The surface that this binder covered, on a periplasmic protein from Enterobacteriaceae, was a mostly helical patch interrupted by a short loop. It offered a mixture of charged side chains, leucines, aromatic rings and exposed backbone.

Target sequence: MFNKFVATLAFLPAISMASENADKLMQKAVASAECSAYLTVVYENTHKAEGLKIKKHAEKYLSSMKSVLASPYGKEHIKNGLYAHSGIDFDDNFYAGIIFSGTITDIRQSIKDAIPLDISASLPYEELKTRWADEAERRYNASNCDLLE

Starting minibinder, 88 residues: MEEVIALLKEFIRLGQKPSPDQIRSIRQLMEAILKAPRAMEKILASPGAPLLSPEDRARIAETAKTGIRAFVEIKELLHELGVDIRVQ

The predicted pose of the binder on its target:
């Protein structure tokens, strides 16, 4: 399942000929969305997460992604490329929202996929949710999300 | 497998619970669903796994993931119905 998550964001990193600034903004947007998604998974499975941190990462994502979407790269490769088949020209907040929602969905599935089969089969559902939250928290820390600028 | 998922979603929509006989049948299905993923994970963990091509190993792993995801979805839907089925 990592392919779907990577495929969504991989279309965007194919801007190797783009300005260094657009590349930095895209990397920041990806990292921020992932950090927000990890905490979202913690919250939805435990009802215990720092909502301020979730919001802070989401705001950094939105700021960075809207800058990418407003750029010539965003118009050509995201709006007219990745989402062109929609047939509708939405504002940048809508596109940023779709991408963000997809990131959360892909991260959630990736976390569930990481739990071994025999553990998933044998645990009560509530304990399985704890394992998902633990994995999300592990990824949050491993990504140095608290250090993300 | 998709048929059981659809049935469970209908029970949730109607606010109904599966009968004890239906729960027994669902448990048997959940046990059956895990047979192929377990076999595939054993193949990937075996000493012979490096003899498989990278493409074949990826195909086996993805097939096992699909079965596990279906199993977990059934477990989630049953939990919404107040049923907790565990399989060894």
């Amino acid at each position: 399942m990592f392919n779907k998550f990577v495929a969504t964001l991989a279309f965007l990193p194919a801007i190797s000929m783009a300005s260094e600034n657009a590349d930095k903004l895209m990397q920041k947007a990806v990292a921020s969305a992932e950090c927000s998604a990890y905490l979202t998974v913690v919250y939805e499975n435990t009802h215990k997460a720092e909502g301020l941190k979730i919001k802070k990462h989401a705001e950094k994502y939105l700021s960075s992604m809207k800058s990418v979407l407003a750029s010539p790269y965003g118009k050509e490769h995201i709006k007219n490329g990745l989402y062109a088949h929609s047939g509708i020209d939405f504002d940048d907040n809508f596109y940023a929202g779709i991408i963000f929602s997809g990131t959360i969905t892909d991260i959630r599935q990736s976390i569930k996929d990481a739990i071994p089969l025999d553990i998933s089969a044998s645990l009560p559902y509530e304990e399985l949710k704890t394992r998902w939250a633990d994995e999300a928290e592990r990824r949050y820390n491993a990504s140095n999300c608290d250090l993300l600028e | 497998m998709e048929e059981v998922i659809a049935l469970l979603k209908e029970f949730i929509r109607l606010g109904q619970k599966p009968s004890p006989d239906q729960i027994r049948s669902i448990r048997q299905l959940m046990e059956a669903i895990l047979k192929a993923p377990r076999a595939m994970e054993k193949i990937l963990a075996s000493p012979g796994a490096p003899l498989l091509s990278p493409e074949d190993r990826a195909r086996i792993a993805e097939t096992a993931k699909t079965g596990i995801r279906a199993f977990v979805e059934i477990k989630e839907l049953l939990h919404e119905l107040g049923v907790d089925i565990r399989v060894q």

Every structure here, and every gain, loss or lack of change, was computed rather than measured. The patch ran from target Gln109 to Trp132, so residues numbered above 100 belong to the target and the others to the binder. Each candidate was made from the best design so far, called the parent.

The first candidate, p.Arg38Lys, changed a helix 2 arginine that lay against target Leu117 and formed a salt bridge with Asp118. Predicted binding was much weaker. No reliable placement on the target emerged. Lysine kept the charge, so the reach or shape of arginine's guanidinium group may have mattered.

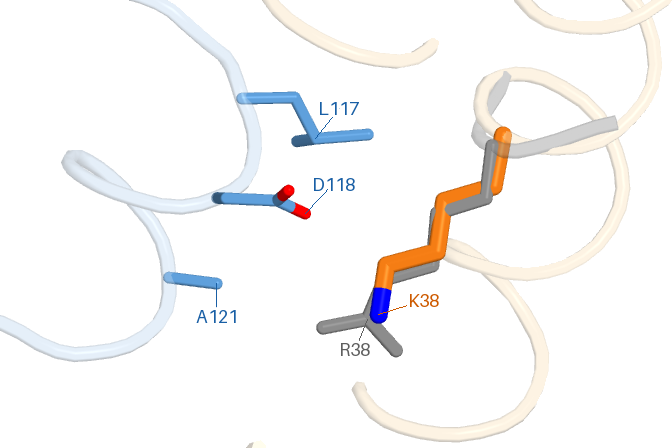
The p.Arg38Lys edit, with the old side chain gray, the new one orange, and target Leu117, Asp118 and Ala121 blue. Each close-up shows one of several predicted models, with close polar atoms joined by dashes; the text follows the consensus of the predictions, so the two can differ.

In helix 3, p.Val72Gln replaced a valine resting on target Trp132. This candidate was predicted to bind far more weakly, and its position on the target was uncertain. A polar amide probably suited this nonpolar contact poorly.

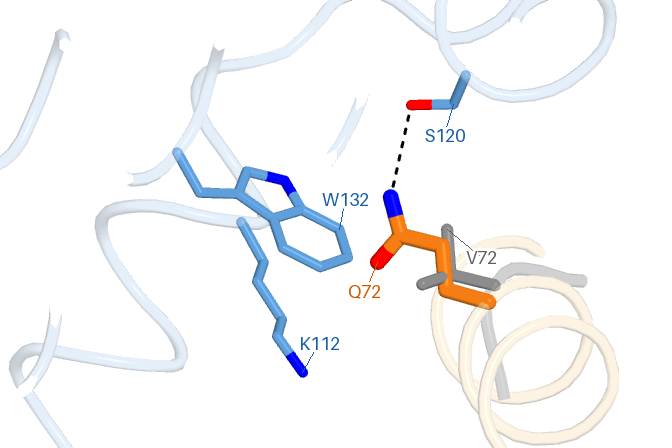
The p.Val72Gln edit with target Lys112, Ser120 and Trp132.

The edit p.Leu81Asn altered a helix 3 leucine with no lasting target contact. It was predicted to be harmless. Asparagine also stayed clear of the target, which probably explained the tolerance, although contacts shifted at binder Lys75 and Glu76. The parent was kept.

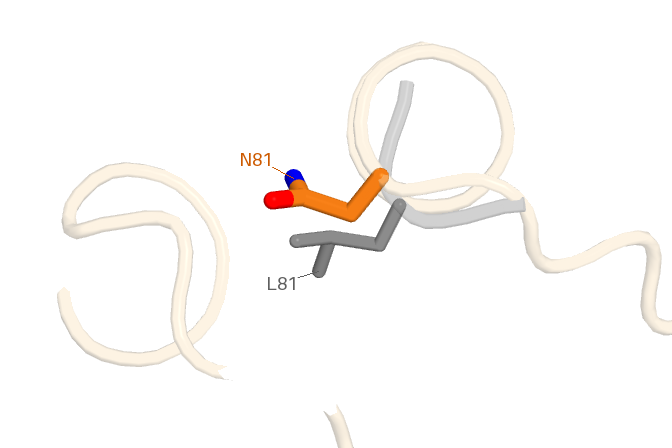
The p.Leu81Asn edit, with no target residue near enough to draw.

With p.Val72Met, the valine against target Trp132 became methionine. Predicted affinity was about the same. Methionine touched Trp132 and also reached Ser120 and Leu128, while binder Glu76 lost its salt bridge to Lys112, among other shifts. Taken with the glutamine result, this suggested that nonpolar character mattered more here than size.

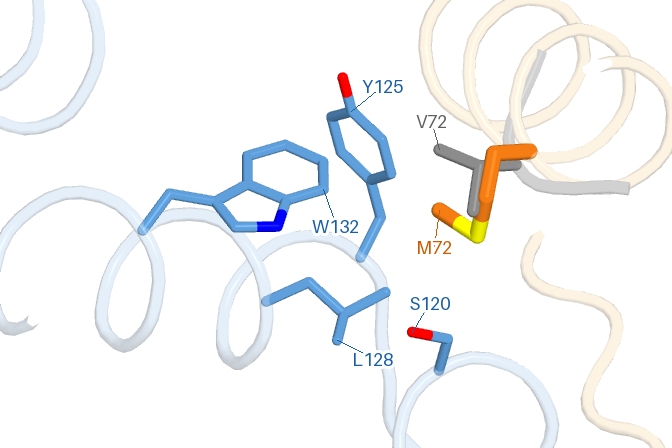
The p.Val72Met edit with target Ser120, Tyr125, Leu128 and Trp132.

In the binder's terminal loop, p.Val87Tyr changed a residue whose backbone hydrogen-bonded to that of target Ala121 and Ser122. Predicted affinity was far lower. The complex could not be modelled with confidence, leaving no contacts to explain the loss.

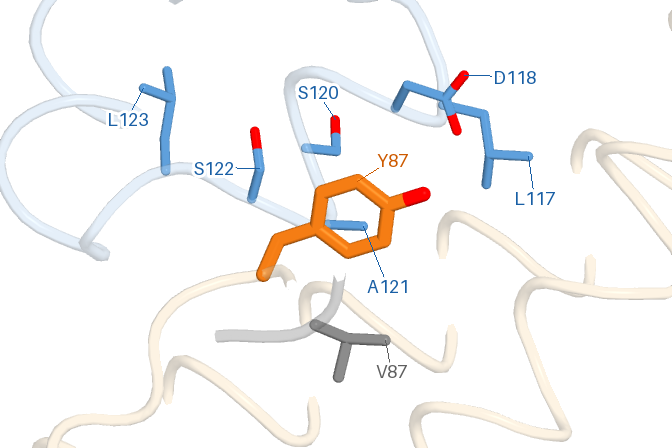
The p.Val87Tyr variant laid onto the parent's pose, with target Leu117, Asp118 and Ser120 through Leu123.

Next, p.His79Tyr replaced a helix 3 histidine that touched target Tyr125 and Glu126 and hydrogen-bonded to the latter. The candidate was predicted to bind more tightly and became the parent. Tyrosine preserved those interactions, its larger ring perhaps fitting the surface better. Nearby, binder Glu76 gained a hydrogen bond to Tyr125, and Lys75 met Leu128 while losing its bonds to the backbone of Ser120 and Ala121.

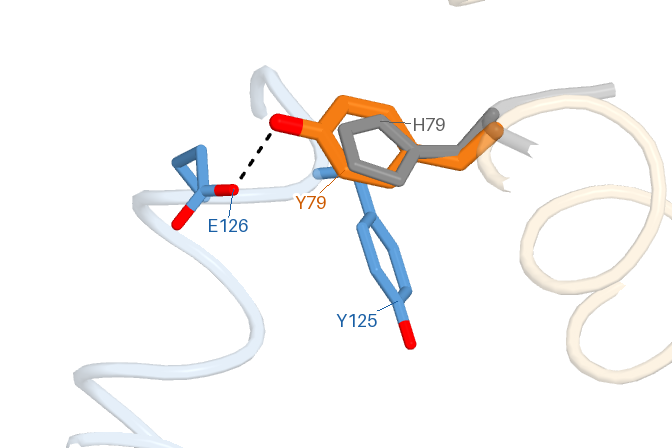
The p.His79Tyr edit with target Tyr125 and Glu126.

The loop edit p.Arg86Gln exchanged an arginine lying along target Ser122, Leu123 and Pro124. Predicted binding was stronger, and the edit was carried forward. Glutamine touched the same residues, so the contacts did not explain the gain. A smaller, neutral side chain may have suited this uncharged stretch.

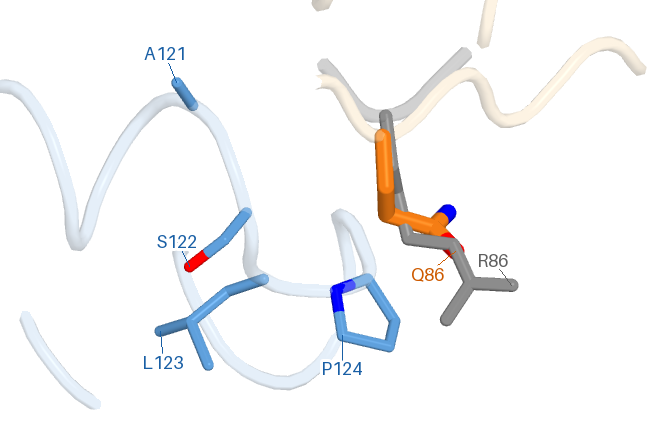
The p.Arg86Gln edit with target Ala121 through Pro124.

That glutamine, against target Ser122 through Pro124, was replaced in p.Gln86His. The edit was predicted to be very harmful. Histidine kept the same partners and binder Leu34 reached Ala121, but Asp84 lost contact with Pro124. Possibly the rigid ring disturbed the seating of the binder's loop.

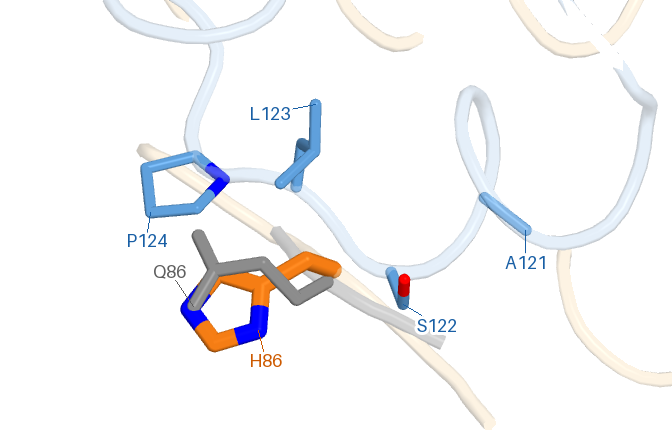
The p.Gln86His edit with target Ala121 through Pro124.

In the same loop, p.Asp84Ile removed an aspartate that touched target Pro124 and Tyr125 and hydrogen-bonded to the Tyr125 backbone. Predicted binding was far weaker, with no dependable arrangement of the complex. Isoleucine's side chain cannot accept a hydrogen bond, a likely cause.

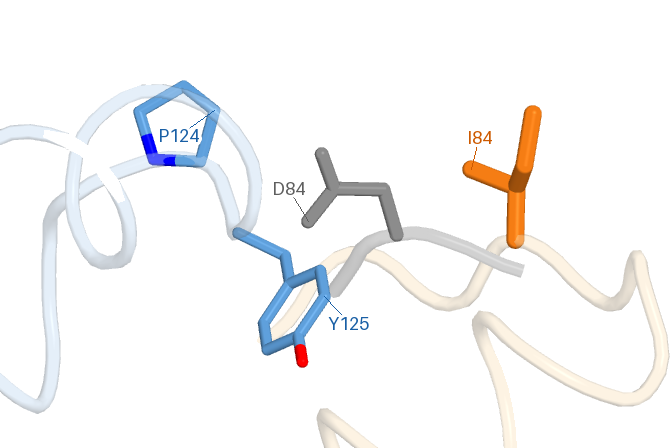
The p.Asp84Ile edit with target Pro124 and Tyr125.

The candidate p.Ile68Ser shortened a helix 3 residue in contact with target Leu117. Predicted affinity was higher, making this the parent. Serine still touched Leu117; binder Pro37 and Phe71 gained contact with that leucine as Glu41 lost it, and Leu34 reached Ala121. The smaller side chain may have let helices 2 and 3 settle more closely around Leu117.

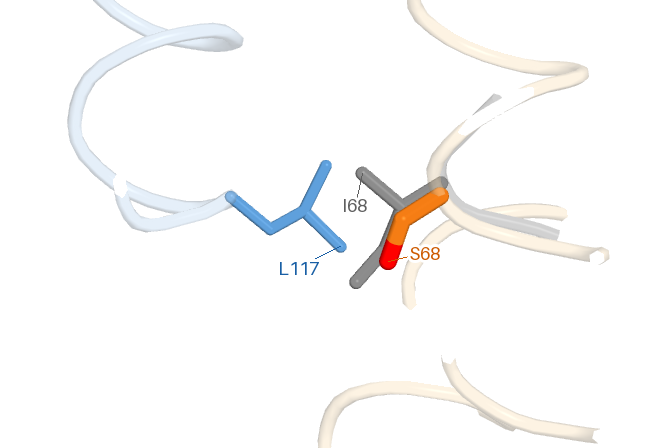
The p.Ile68Ser edit with target Leu117.

Further along helix 3, p.Lys75Ile replaced a lysine that hydrogen-bonded to the backbone of target Leu123 and lay against Tyr125 and Leu128. This candidate was predicted to bind much more weakly. Isoleucine retained only the Tyr125 contact, and binder Glu76 lost its hydrogen bond to that tyrosine. Lysine's long chain and terminal amine were probably both useful.

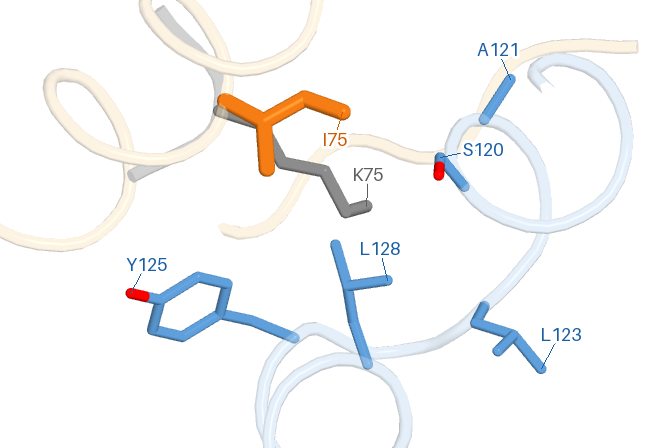
The p.Lys75Ile edit with target Ser120, Ala121, Leu123, Tyr125 and Leu128.

With p.Gln86Phe, phenylalanine took the place of the glutamine beside target Ser122 through Pro124. Predicted affinity was much lower. Those contacts persisted, but binder Asp84 no longer packed against Tyr125. As with histidine, a ring here seemed to unsettle the nearby aspartate.

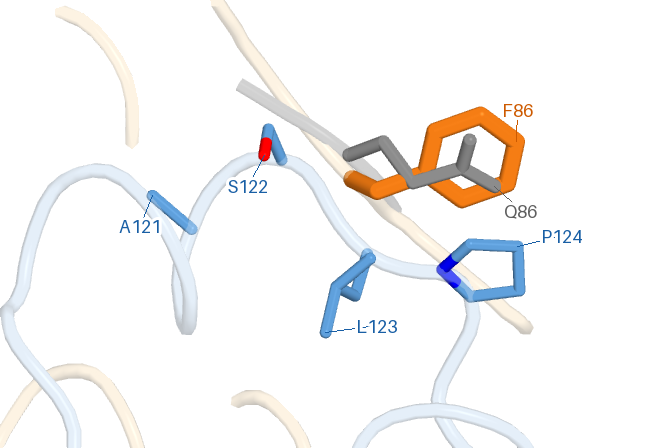
The p.Gln86Phe edit with target Ala121 through Pro124.

The edit p.Val87Phe changed a valine that, in this parent, bonded backbone to backbone with target Ala121. It was predicted to be harmless, though it was not retained. Phenylalanine kept the bond and leaned on Ala121, while binder Lys75 lost contact with Tyr125. Bulk alone therefore seemed not to explain the tyrosine result; the hydroxyl or the different parent might have.

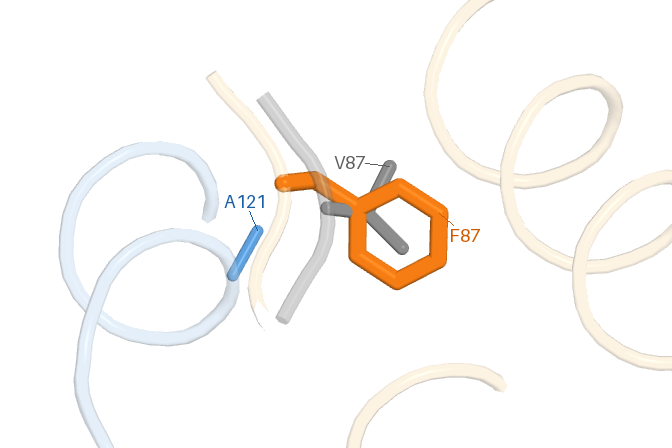
The p.Val87Phe edit with target Ala121.

In helix 2, p.Gln22Glu put a negative charge at a position without a persistent target partner. Predicted binding was essentially unchanged. Glutamate found no partner either, presumably being too distant for its charge to matter.

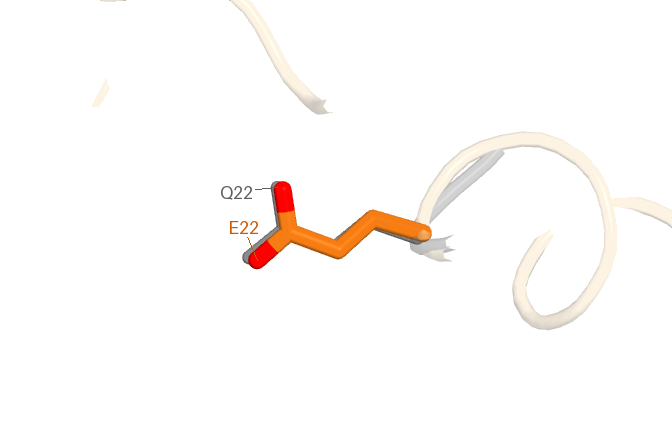
The p.Gln22Glu edit, with no target residue near enough to draw.

The candidate p.Val87Ile slightly enlarged the valine whose backbone bonded to target Ala121. Predicted affinity stayed about level. Isoleucine made backbone hydrogen bonds with Ala121 and Ser122, consistent with a position that worked chiefly through its main chain.

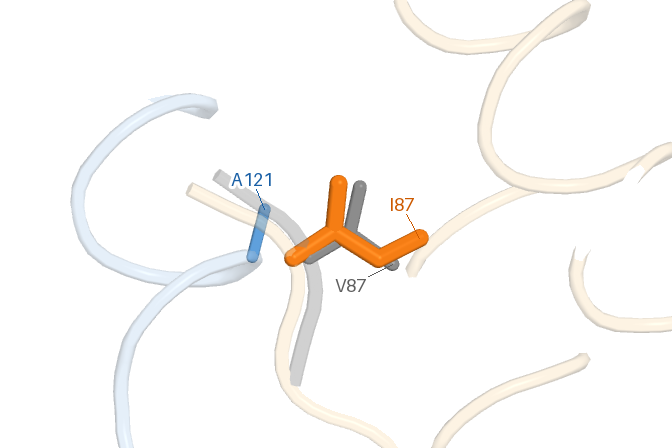
The p.Val87Ile edit with target Ala121.

In helix 1, p.Glu2Gln neutralized a glutamate outside the interface. This was predicted to be harmless. Glutamine likewise made no lasting contact, so the charge probably contributed little to recognition.

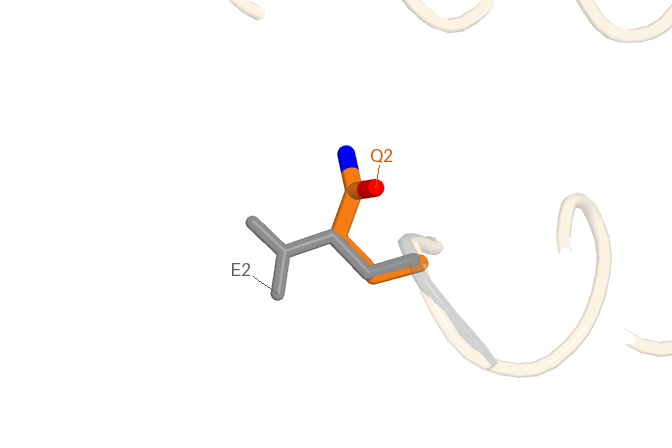
The p.Glu2Gln edit, with no target residue near enough to draw.

The edit p.Arg69Asn replaced a helix 3 arginine that touched target Gln109 and formed a salt bridge with Asp113. The candidate was predicted to bind more weakly. Asparagine hydrogen-bonded to Gln109, and binder Lys65 paired with Asp113 instead, apparently an incomplete substitute for the arginine.

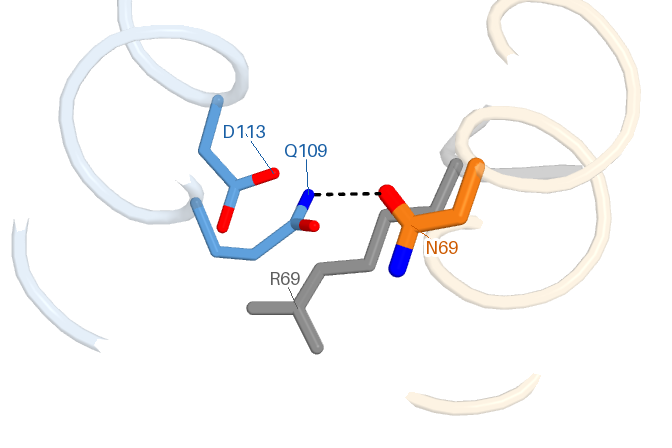
The p.Arg69Asn edit with target Gln109 and Asp113.

On the parent carrying Ser68, p.Asp84Ile again removed the aspartate that touched target Pro124 and Tyr125 and bonded to the latter's backbone. Predicted binding was far weaker. Isoleucine made no stable target contact, and binder Gln86 came away from Ser122 and Leu123, suggesting that the aspartate had anchored the binder's loop.

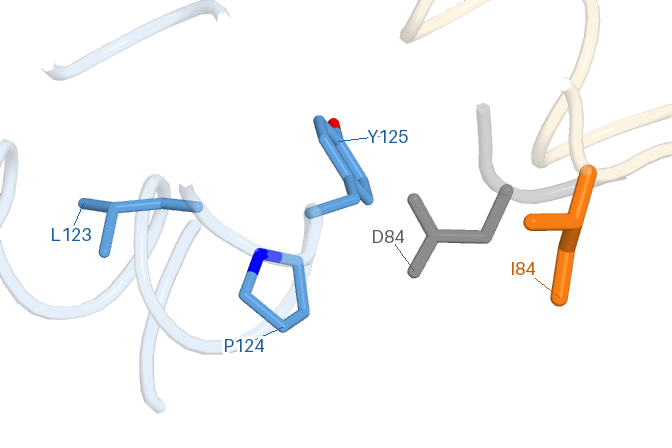
The p.Asp84Ile edit with target Leu123, Pro124 and Tyr125.

The best design overall carried p.Ile68Ser/p.His79Tyr/p.Arg86Gln and was predicted to bind far more tightly than the start, with a confidently modelled interface.

Final sequence: MEEVIALLKEFIRLGQKPSPDQIRSIRQLMEAILKAPRAMEKILASPGAPLLSPEDRARIAETAKTGSRAFVEIKELLYELGVDIQVQ

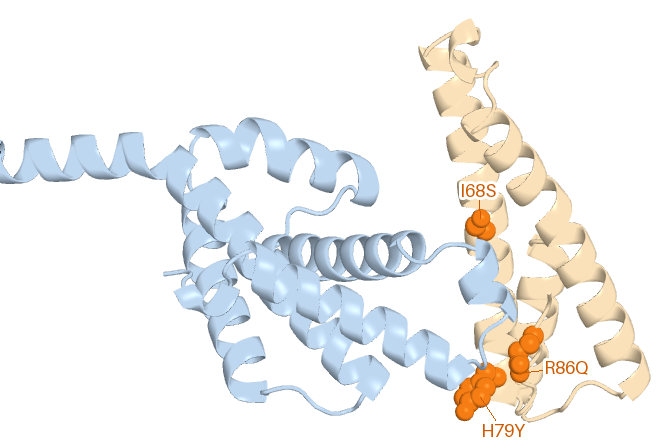
The final complex, with the target pale blue, the binder pale orange, and the side chains of p.Ile68Ser/p.His79Tyr/p.Arg86Gln as orange spheres.

The predictions favored a binder that surrounded target Leu117 with Leu34, Pro37, Phe71 and a small serine at 68, and met target Asp118 and Asp113 with arginines at 38 and 69. Along helix 3, they favored a nonpolar residue at 72 against Trp132, lysine at 75 reaching the Leu123 backbone, and tyrosine at 79 beside Tyr125 and Glu126. Around the target's loop, they preferred aspartate at 84, glutamine at 86, and valine, isoleucine or phenylalanine at 87, where the backbone made the bond. They argued against shortening either arginine, a polar amide at 72, isoleucine at 75 or 84, rings at 86 and, at least in the starting design, tyrosine at 87.